The target was an ArnR1-like winged helix-turn-helix domain-containing protein from unclassified archaea. Its site was a largely hydrophobic helical surface, together with an aspartate-bearing loop and the end of the chain.

Target sequence: MDSSLEQVLGDDEINNLIITVLSDMNAMIIFNQISNSSINSEKVYFYISDAVTKKDYEAGLNKLVKLGMIRLEQDEISLTYKAIQVGNYIRNNL

Starting nanobody: QVQLVESGGGLVQPGRSLRLSCAASGYTVSSSYMAWYRQAPGKQRELVASIFSSGTTIYADSVKGRFTISRDNGKNTVYLQMNSLKPEDTAVYYCNVGFTKYWGQGTQVTVSS

Folding the sequences together gives this model.
């Protein structure tokens, strides 16, 4: 169980996550497609396959998992509490 | 349909300046995140600078202190003022809006000594 996904983030950590995602074009595009709490990975790839290869998609997806921004379970992608905090921070402060 | 038109690129000597412009249209209102990325031959696109709807900016370390991103409120137009240009800044420069996958044709910046 990854308890770090349940913690309240400080502003510095949120800002570092934002910079990290924006600096990885594939991660940025993938993250932008996750607009609800759960979406199928093949559906996300379908929407962006004209802009990314499958290999780059998988690399970007793995980066988002490693950052703790998404969970990938049985091909379903969902946002973590960390990602929700980042989204709220952007909406409220940026 | 999002349309992005980059302009202002050119061939310049090291140490000179260029100002790039990006006009976005067809993008629906709410936030105006705008950014510049660049792509050198054989490399992936990399973030250069971004500006959030609040006016908060982010710069790549390689351009801090030399480049300035700005925006014209109400026109969805972003600018990149590039001072003290170096050969390493040679690339096609692209703008991005709203974190979308949409890109324009880009504008070539070539810095040659």
């Amino acid at each position: 169980m990854d308890s770090s996904l349940e913690q309240v983030l400080g502003d510095d950590e949120i800002n570092n996550l934002i910079i990290t995602v924006l600096s990885d074009m594939n991660a940025m595009i993938i993250f932008n497609q996750i607009s609800n709490s759960s979406i199928n990975s093949e559906k996300v790839y379908f929407y962006i396959s004209d802009a990314v290869t499958k290999k780059d998609y998988e690399a970007g997806l793995n980066k988002l998992v490693k950052l703790g921004m998404i969970r990938l379970e049985q091909d379903e992608i969902s946002l973590t509490y960390k990602a929700i905090q980042v989204g709220n921070y952007i909406r409220n402060n940026l | 349909q999002v349309q992005l038109v980059e302009s202002g690129g050119g061939l310049v000597q090291p140490g000179r300046s260029l100002r790039l412009s990006c006009a976005a249209s067809g993008y629906t209102v709410s936030s105006s995140y705008m950014a510049w990325y660049r792509q050198a031959p054989g490399k992936q696109r990399e973030l250069v600078a971004s500006i959030f709807s609040s006016g908060t900016t982010i710069y790549a370390d390689s351009v801090k202190g030399r480049f300035t991103i700005s925006r014209d409120n109400g026109k969805n137009t972003v600018y990149l003022q590039m001072n003290s240009l170096k050969p390493e800044d040679t690339a096609v420069y692209y703008c991005n809006v709203g974190f979308t996958k949409y890109w324009g044709q880009g504008t070539q910046v070539t810095v040659s000594s």

Every structure and binding outcome described here was computed, and nothing was measured. Numbering is sequential along each chain and follows no antibody scheme.

At the start, binder Tyr33, Leu47, Phe52 and Phe99 gathered around target Leu22. The binder's CDR2 loop held the target's terminal Leu94, while Lys101 in CDR3 formed a salt bridge with target Asp50. Each step mutated the template, meaning the best design so far, and was compared with it.

## Step 1: Positions 33 and 99

Lysine in place of Tyr33, with leucine in place of Phe99, gave a much poorer predicted binder. Both rings had rested on target Leu22, and Phe99 also met target Met28 and Asn32. The variant could not be placed reliably. Lost aromatic surface may have mattered, but neither mutation was isolated.

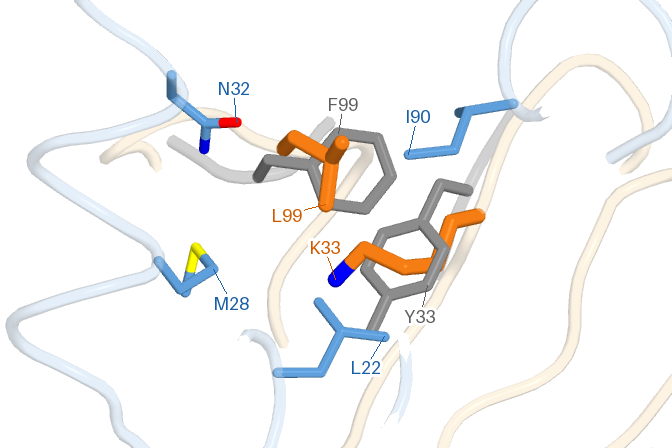
Leucine in place of Phe99 and lysine in place of Tyr33, with old side chains gray, new ones orange, and target Leu22, Met28, Asn32 and Ile90 blue. Dashes in these pictures mark polar contacts in a single prediction; the text follows the consensus of the predictions, so the two can differ.

## Step 2: Position 53

With tyrosine in place of Ser53 in CDR2, the nanobody was a poorer predicted binder. Serine had hydrogen-bonded to the backbone of target Leu94. No dependable complex emerged for tyrosine, whose rigid ring perhaps could not bring its hydroxyl to the same spot.

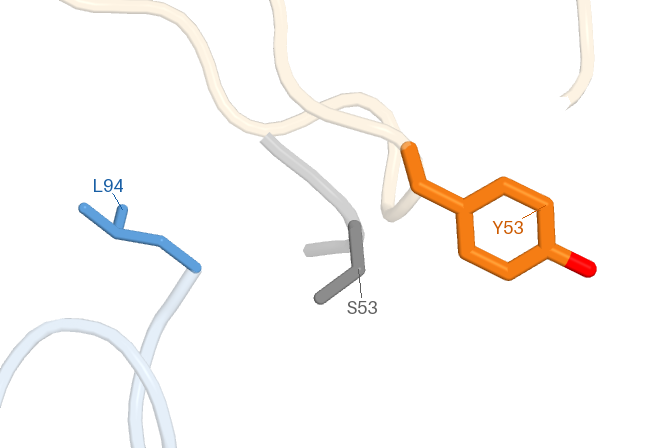
Tyrosine in place of Ser53, shown with target Leu94.

## Step 3: Position 33

Arginine in place of Tyr33 in CDR1 made a better predicted binder, which became the template. Like tyrosine, arginine lay against target Leu22, plausibly using its methylene chain or flat guanidinium group. Elsewhere, binder Phe99 gained contact with target Ile90, and binder Ile58 lost its packing on target Ile19. These shifts did not clearly explain the gain.

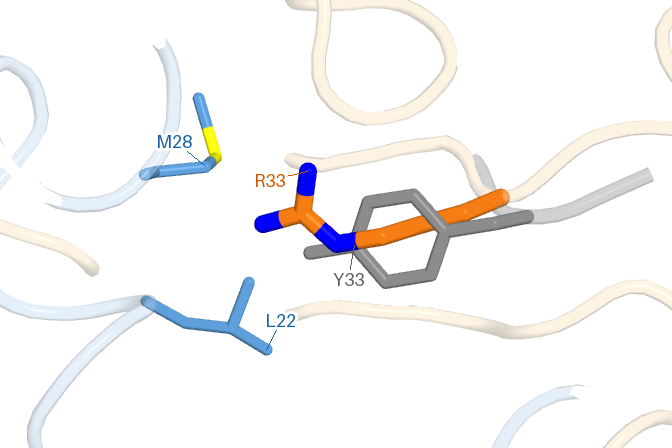
Arginine in place of Tyr33, with target Leu22 and Met28.

## Step 4: Positions 53 and 100

Glycine in place of Ser53 and aspartate in place of Thr100 produced a far poorer predicted binder, with no trustworthy arrangement on the target. Glycine removed the hydroxyl available to the backbone of target Leu94. In CDR3, Thr100 had only grazed target Met28, Ile29 and Asn32, and a charge near that mostly nonpolar patch may have been costly. Either mutation could have been responsible.

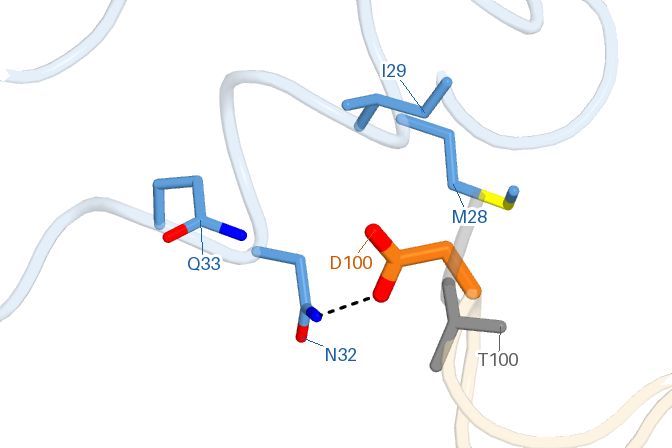
Aspartate in place of Thr100, with target Met28, Ile29, Asn32 and Gln33.

## Step 5: Positions 99 and 101

The variant carrying alanine in place of Phe99 and arginine in place of Lys101 was a much poorer predicted binder. Phe99 had spanned target Leu22, Met28, Asn32 and Ile90, while Lys101 had lain along target Ile29 and Ala51 and paired with Asp50. Arginine kept the charge whereas alanine discarded the ring, making alanine the likelier cause, though the uncertain complex could not confirm this.

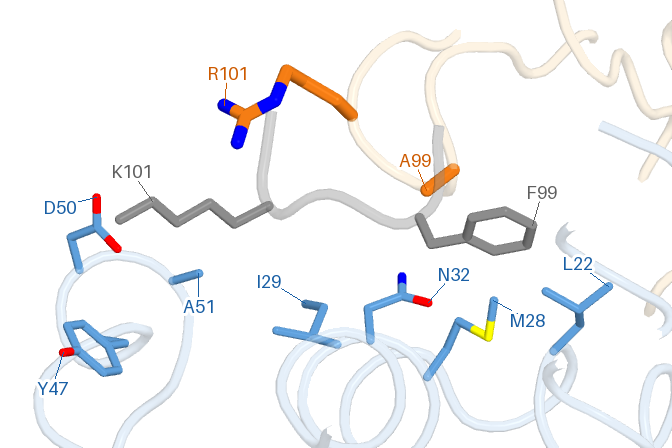
Alanine in place of Phe99 and arginine in place of Lys101, with target residues including Leu22, Met28, Ile29 and Asp50.

## Step 6: Positions 53 and 99

Leucine in place of Ser53, together with tyrosine in place of Phe99, yielded a better predicted binder, and both entered the template. Tyrosine preserved the ring's contacts with target Leu22, Met28, Asn32 and Ile90. Leucine gave up the hydrogen bond to target Leu94 and hardly reached that residue, while binder Phe52 regained packing against target Leu22. Improved packing may have outweighed the lost bond, but neither mutation could be credited alone.

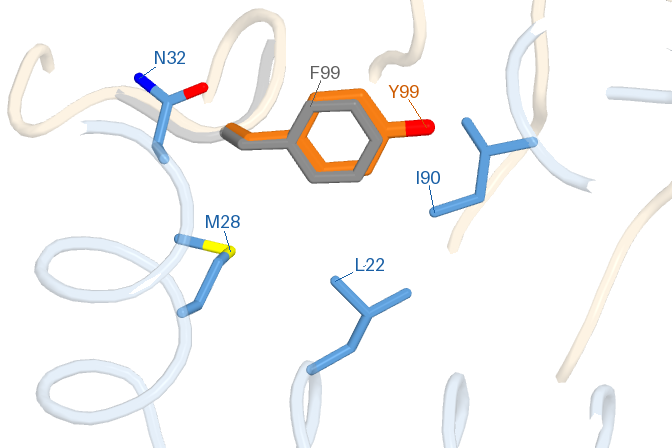
Tyrosine in place of Phe99, with target Leu22, Met28, Asn32 and Ile90.

## Step 7: Position 100

Methionine in place of Thr100 left the nanobody a far poorer predicted binder. Threonine had merely brushed target Met28, Ile29 and Asn32, yet the variant found no reliable placement. A longer side chain may have crowded this helix or disturbed CDR3, even though its hydrophobic character suited the surface.

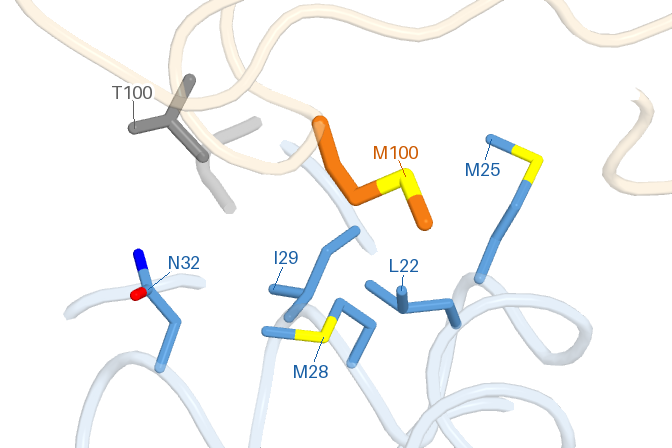
Methionine in place of Thr100, with target Leu22, Met25, Met28, Ile29 and Asn32.

## Step 8: Position 53

With arginine in place of Leu53, the design was a better predicted binder and took over as template. Where leucine had made only glancing contact, arginine packed against target Leu94 and hydrogen-bonded to the backbones of target Arg91 and Leu94. The end of a helix exposes carbonyl oxygens, which probably suited a long, positively charged hydrogen-bond donor.

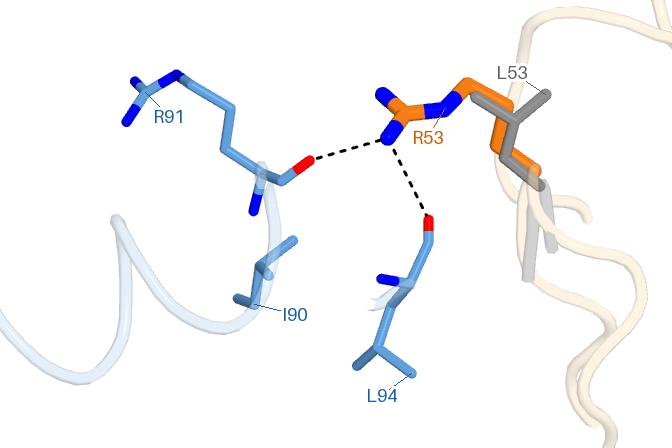
Arginine in place of Leu53, with target Ile90, Arg91 and Leu94.

## Step 9: Positions 33 and 53

Combining leucine in place of Arg33 with glutamate in place of Arg53 gave a much poorer predicted binder. The arginines had engaged target Leu22 and the chain end, respectively, and without them no credible complex formed. Glutamate cannot ordinarily donate hydrogen bonds to carbonyls, and leucine has less reach than arginine, so both may have contributed.

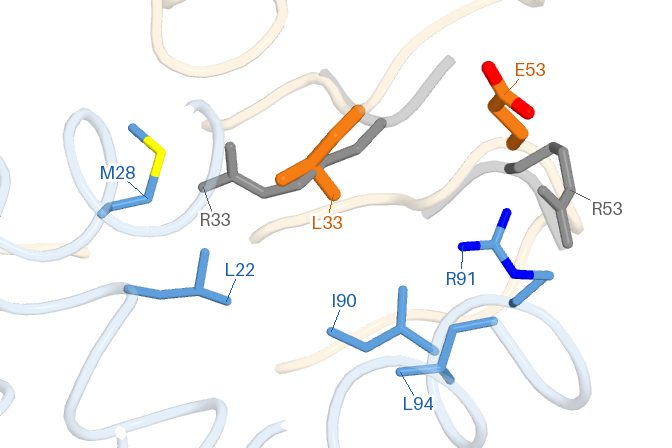
Glutamate in place of Arg53 and leucine in place of Arg33, with target Leu22, Met28, Ile90, Arg91 and Leu94.

## Step 10: Positions 53 and 99

Lysine in place of Arg53 and glycine in place of Tyr99 resulted in a far poorer predicted binder. Lysine retained the charge but lost the hydrogen bonds to target Arg91 and Leu94. Glycine lost the contact with target Leu22 and only skimmed Met28, Ile29 and Asn32. Added packing of binder Tyr37 on target Met28 evidently did not compensate.

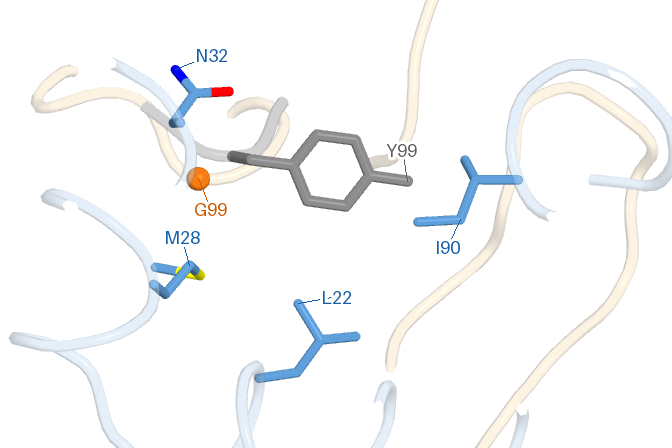
Glycine in place of Tyr99, with target Leu22, Met28, Asn32 and Ile90.

## Step 11: Position 100

Serine in place of Thr100 made about as good a predicted binder, and the template kept threonine. Either residue made only faint contact with target Met28, Ile29 and Asn32. Binder Tyr37 gained packing on target Met28, and the backbone of binder Tyr99 bonded to target Asn32, without net benefit. A small hydroxyl-bearing side chain seemed sufficient.

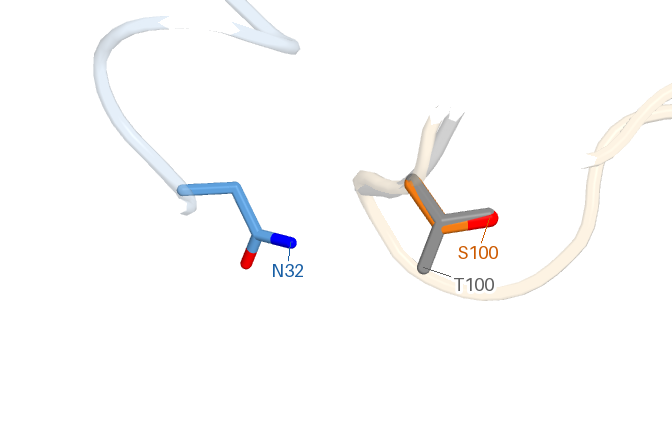
Serine in place of Thr100, shown with target Asn32.

## Step 12: Positions 54 and 99

With glutamate in place of Ser54 and arginine in place of Tyr99, the nanobody became a much poorer predicted binder. Ser54 had sat against target Leu94, and Tyr99 against target Leu22, Met28 and Asn32. The new arrangement was too uncertain to interpret, although both mutations introduced charge where the template met hydrophobic residues.

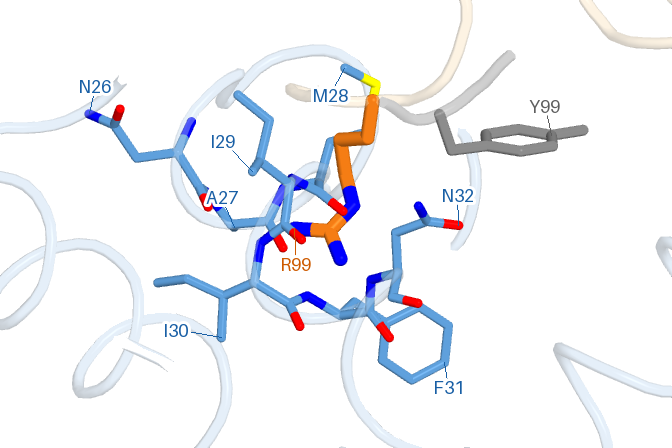
Arginine in place of Tyr99, with the variant superimposed on the template's pose and target Asn26 through Asn32 drawn.

## Step 13: Positions 52 and 99

Tyrosine in place of Phe52, paired with phenylalanine in place of Tyr99, produced a far poorer predicted binder. In CDR2, Tyr52 kept contact with target Leu94 but lost Leu22. Phe99 still covered target Leu22, Met28 and Asn32 and also reached Ile90. Because earlier templates had tolerated Phe99, suspicion fell on the new hydroxyl at position 52, though it was not tested alone.

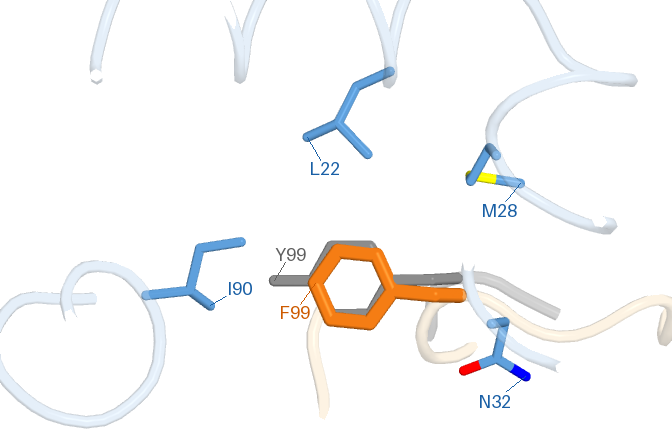
Phenylalanine in place of Tyr99, with target Leu22, Met28, Asn32 and Ile90.

## Step 14: Position 33

The design with isoleucine in place of Arg33 was a much poorer predicted binder. Isoleucine lost target Leu22 and scarcely met Ile90. Binder Phe52 also left Leu22, and binder Arg53 lost its hydrogen bonds to target Arg91 and Leu94, while framework Tyr37 and Trp103 gained packing on target Met28. The short, branched side chain appeared to shift the interface away from CDR2.

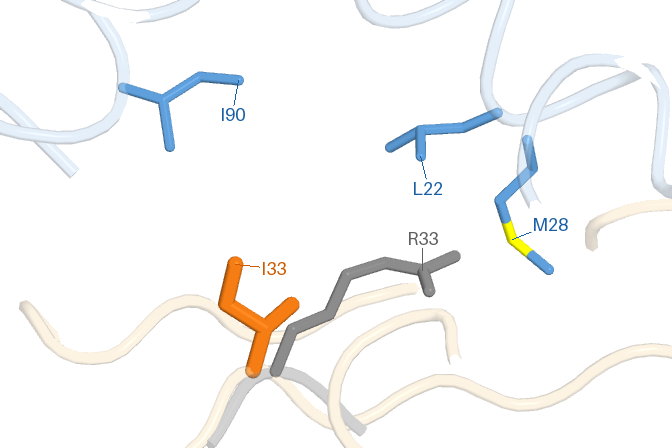
Isoleucine in place of Arg33, with target Leu22, Met28 and Ile90.

## Step 15: Position 52

Tryptophan in place of Phe52 gave a far poorer predicted binder. Phenylalanine had bridged target Leu22 and Leu94, whereas the variant could not be positioned with any assurance. The larger ring system was probably too bulky for the space between these leucines.

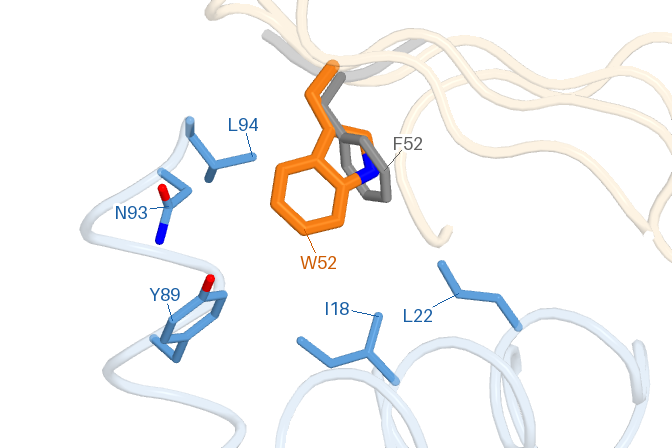
Tryptophan in place of Phe52, with target Ile18, Leu22, Tyr89, Asn93 and Leu94.

## Step 16: Positions 53 and 99

Serine in place of both Arg53 and Tyr99 made a much poorer predicted binder, with no well-defined complex. Arg53 had held the target's chain end, and Tyr99 had covered target Leu22, Met28 and Asn32. Ser53 had been workable in earlier templates, suggesting that the missing ring did more of the harm.

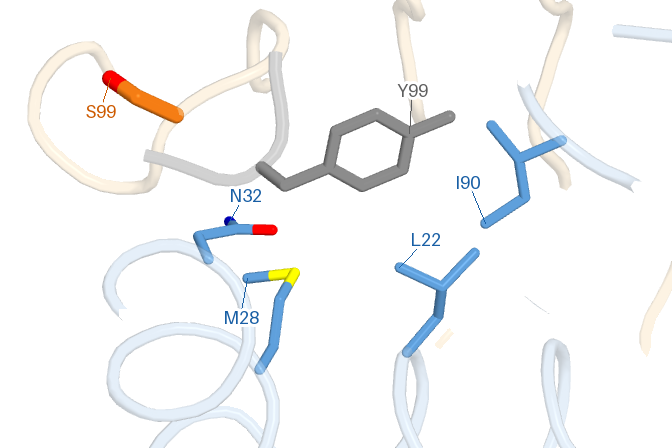
Serine in place of Tyr99, with target Leu22, Met28, Asn32 and Ile90.

## Step 17: Positions 58 and 100

Proline in place of Ile58 and serine in place of Thr100 led to a poorer predicted binder. Proline lost isoleucine's light contact with target Ile19 and Leu22, while serine behaved much as threonine had. Target Leu94 also lost its hydrogen bond from binder Arg53 and its packing with binder Thr56. Since serine alone had been neutral, proline was the probable cause, perhaps by distorting CDR2.

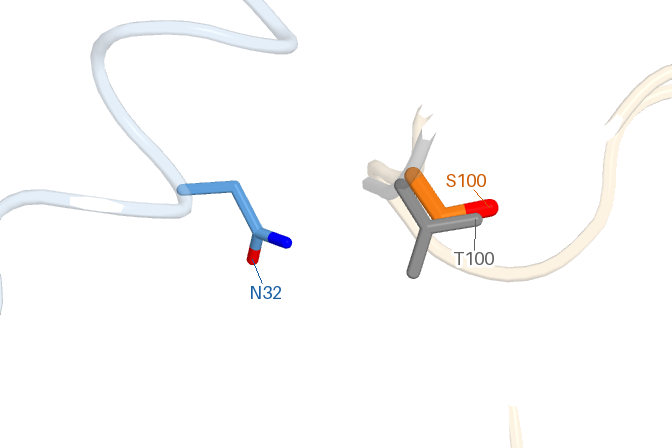
Serine in place of Thr100, drawn with target Asn32.

## Step 18: Positions 32 and 34

Glutamine in place of Ser32 and threonine in place of Met34 yielded a better predicted binder, and both were kept. Neither CDR1 position touched the target consistently, before or after, although binder Tyr99 regained packing on target Ile90. An indirect effect on loop shape was possible, but direct contacts did not explain the gain or separate the two mutations.

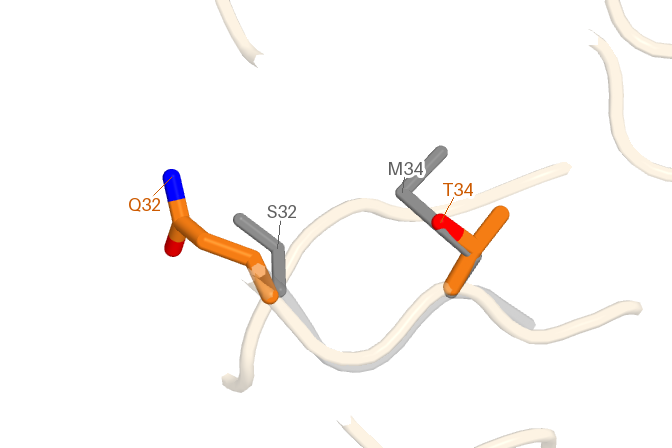
Glutamine in place of Ser32 and threonine in place of Met34, with no target residue near enough to draw.

## The resulting design

The design from step 18 was the best overall and a far better predicted binder than the starting nanobody, with a confidently modelled interface. It carried Gln32, Arg33, Thr34, Arg53 and Tyr99.

Final sequence: QVQLVESGGGLVQPGRSLRLSCAASGYTVSSQRTAWYRQAPGKQRELVASIFRSGTTIYADSVKGRFTISRDNGKNTVYLQMNSLKPEDTAVYYCNVGYTKYWGQGTQVTVSS

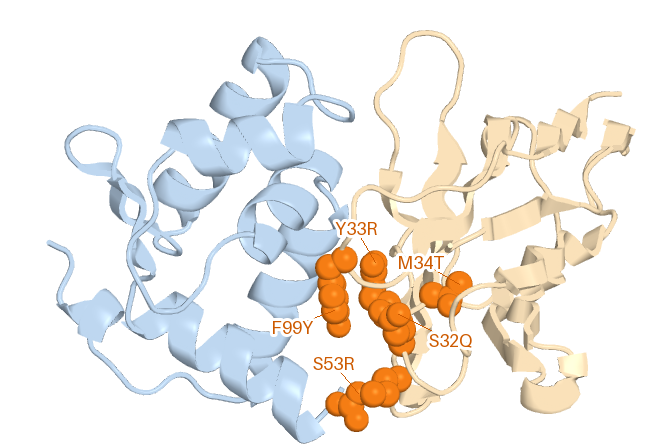
The whole final complex, with the target pale blue, the binder pale orange and the side chains that differ from the start as orange spheres.

## What the target asked of a binder

The predictions favored enclosing target Leu22 with binder Arg33, Leu47, Phe52 and an aromatic ring at position 99. Arginine outperformed tyrosine and isoleucine at 33, phenylalanine was the best fit tried at 52, and either tyrosine or phenylalanine served at 99. At the target's chain end, they favored arginine at binder position 53, bonded to exposed backbone, with binder Ser54 and Thr56 against target Leu94.

Binder Lys101 supplied the salt bridge to target Asp50. Framework Tyr37 engaged target Leu22 and Met28, and framework Arg45 and Trp103 covered target Met25, though none of these binder residues was tested individually. Away from the contact surface, binder Gln32 and Thr34 were favored as a pair.

The predictions disfavored isoleucine at binder position 33, tryptophan at 52, tyrosine at 53, probably proline at 58, and methionine at 100, where small, neutral threonine or serine fitted. Every variant that introduced an acidic residue or removed the ring at 99 was also a much poorer predicted binder, although each carried a second mutation.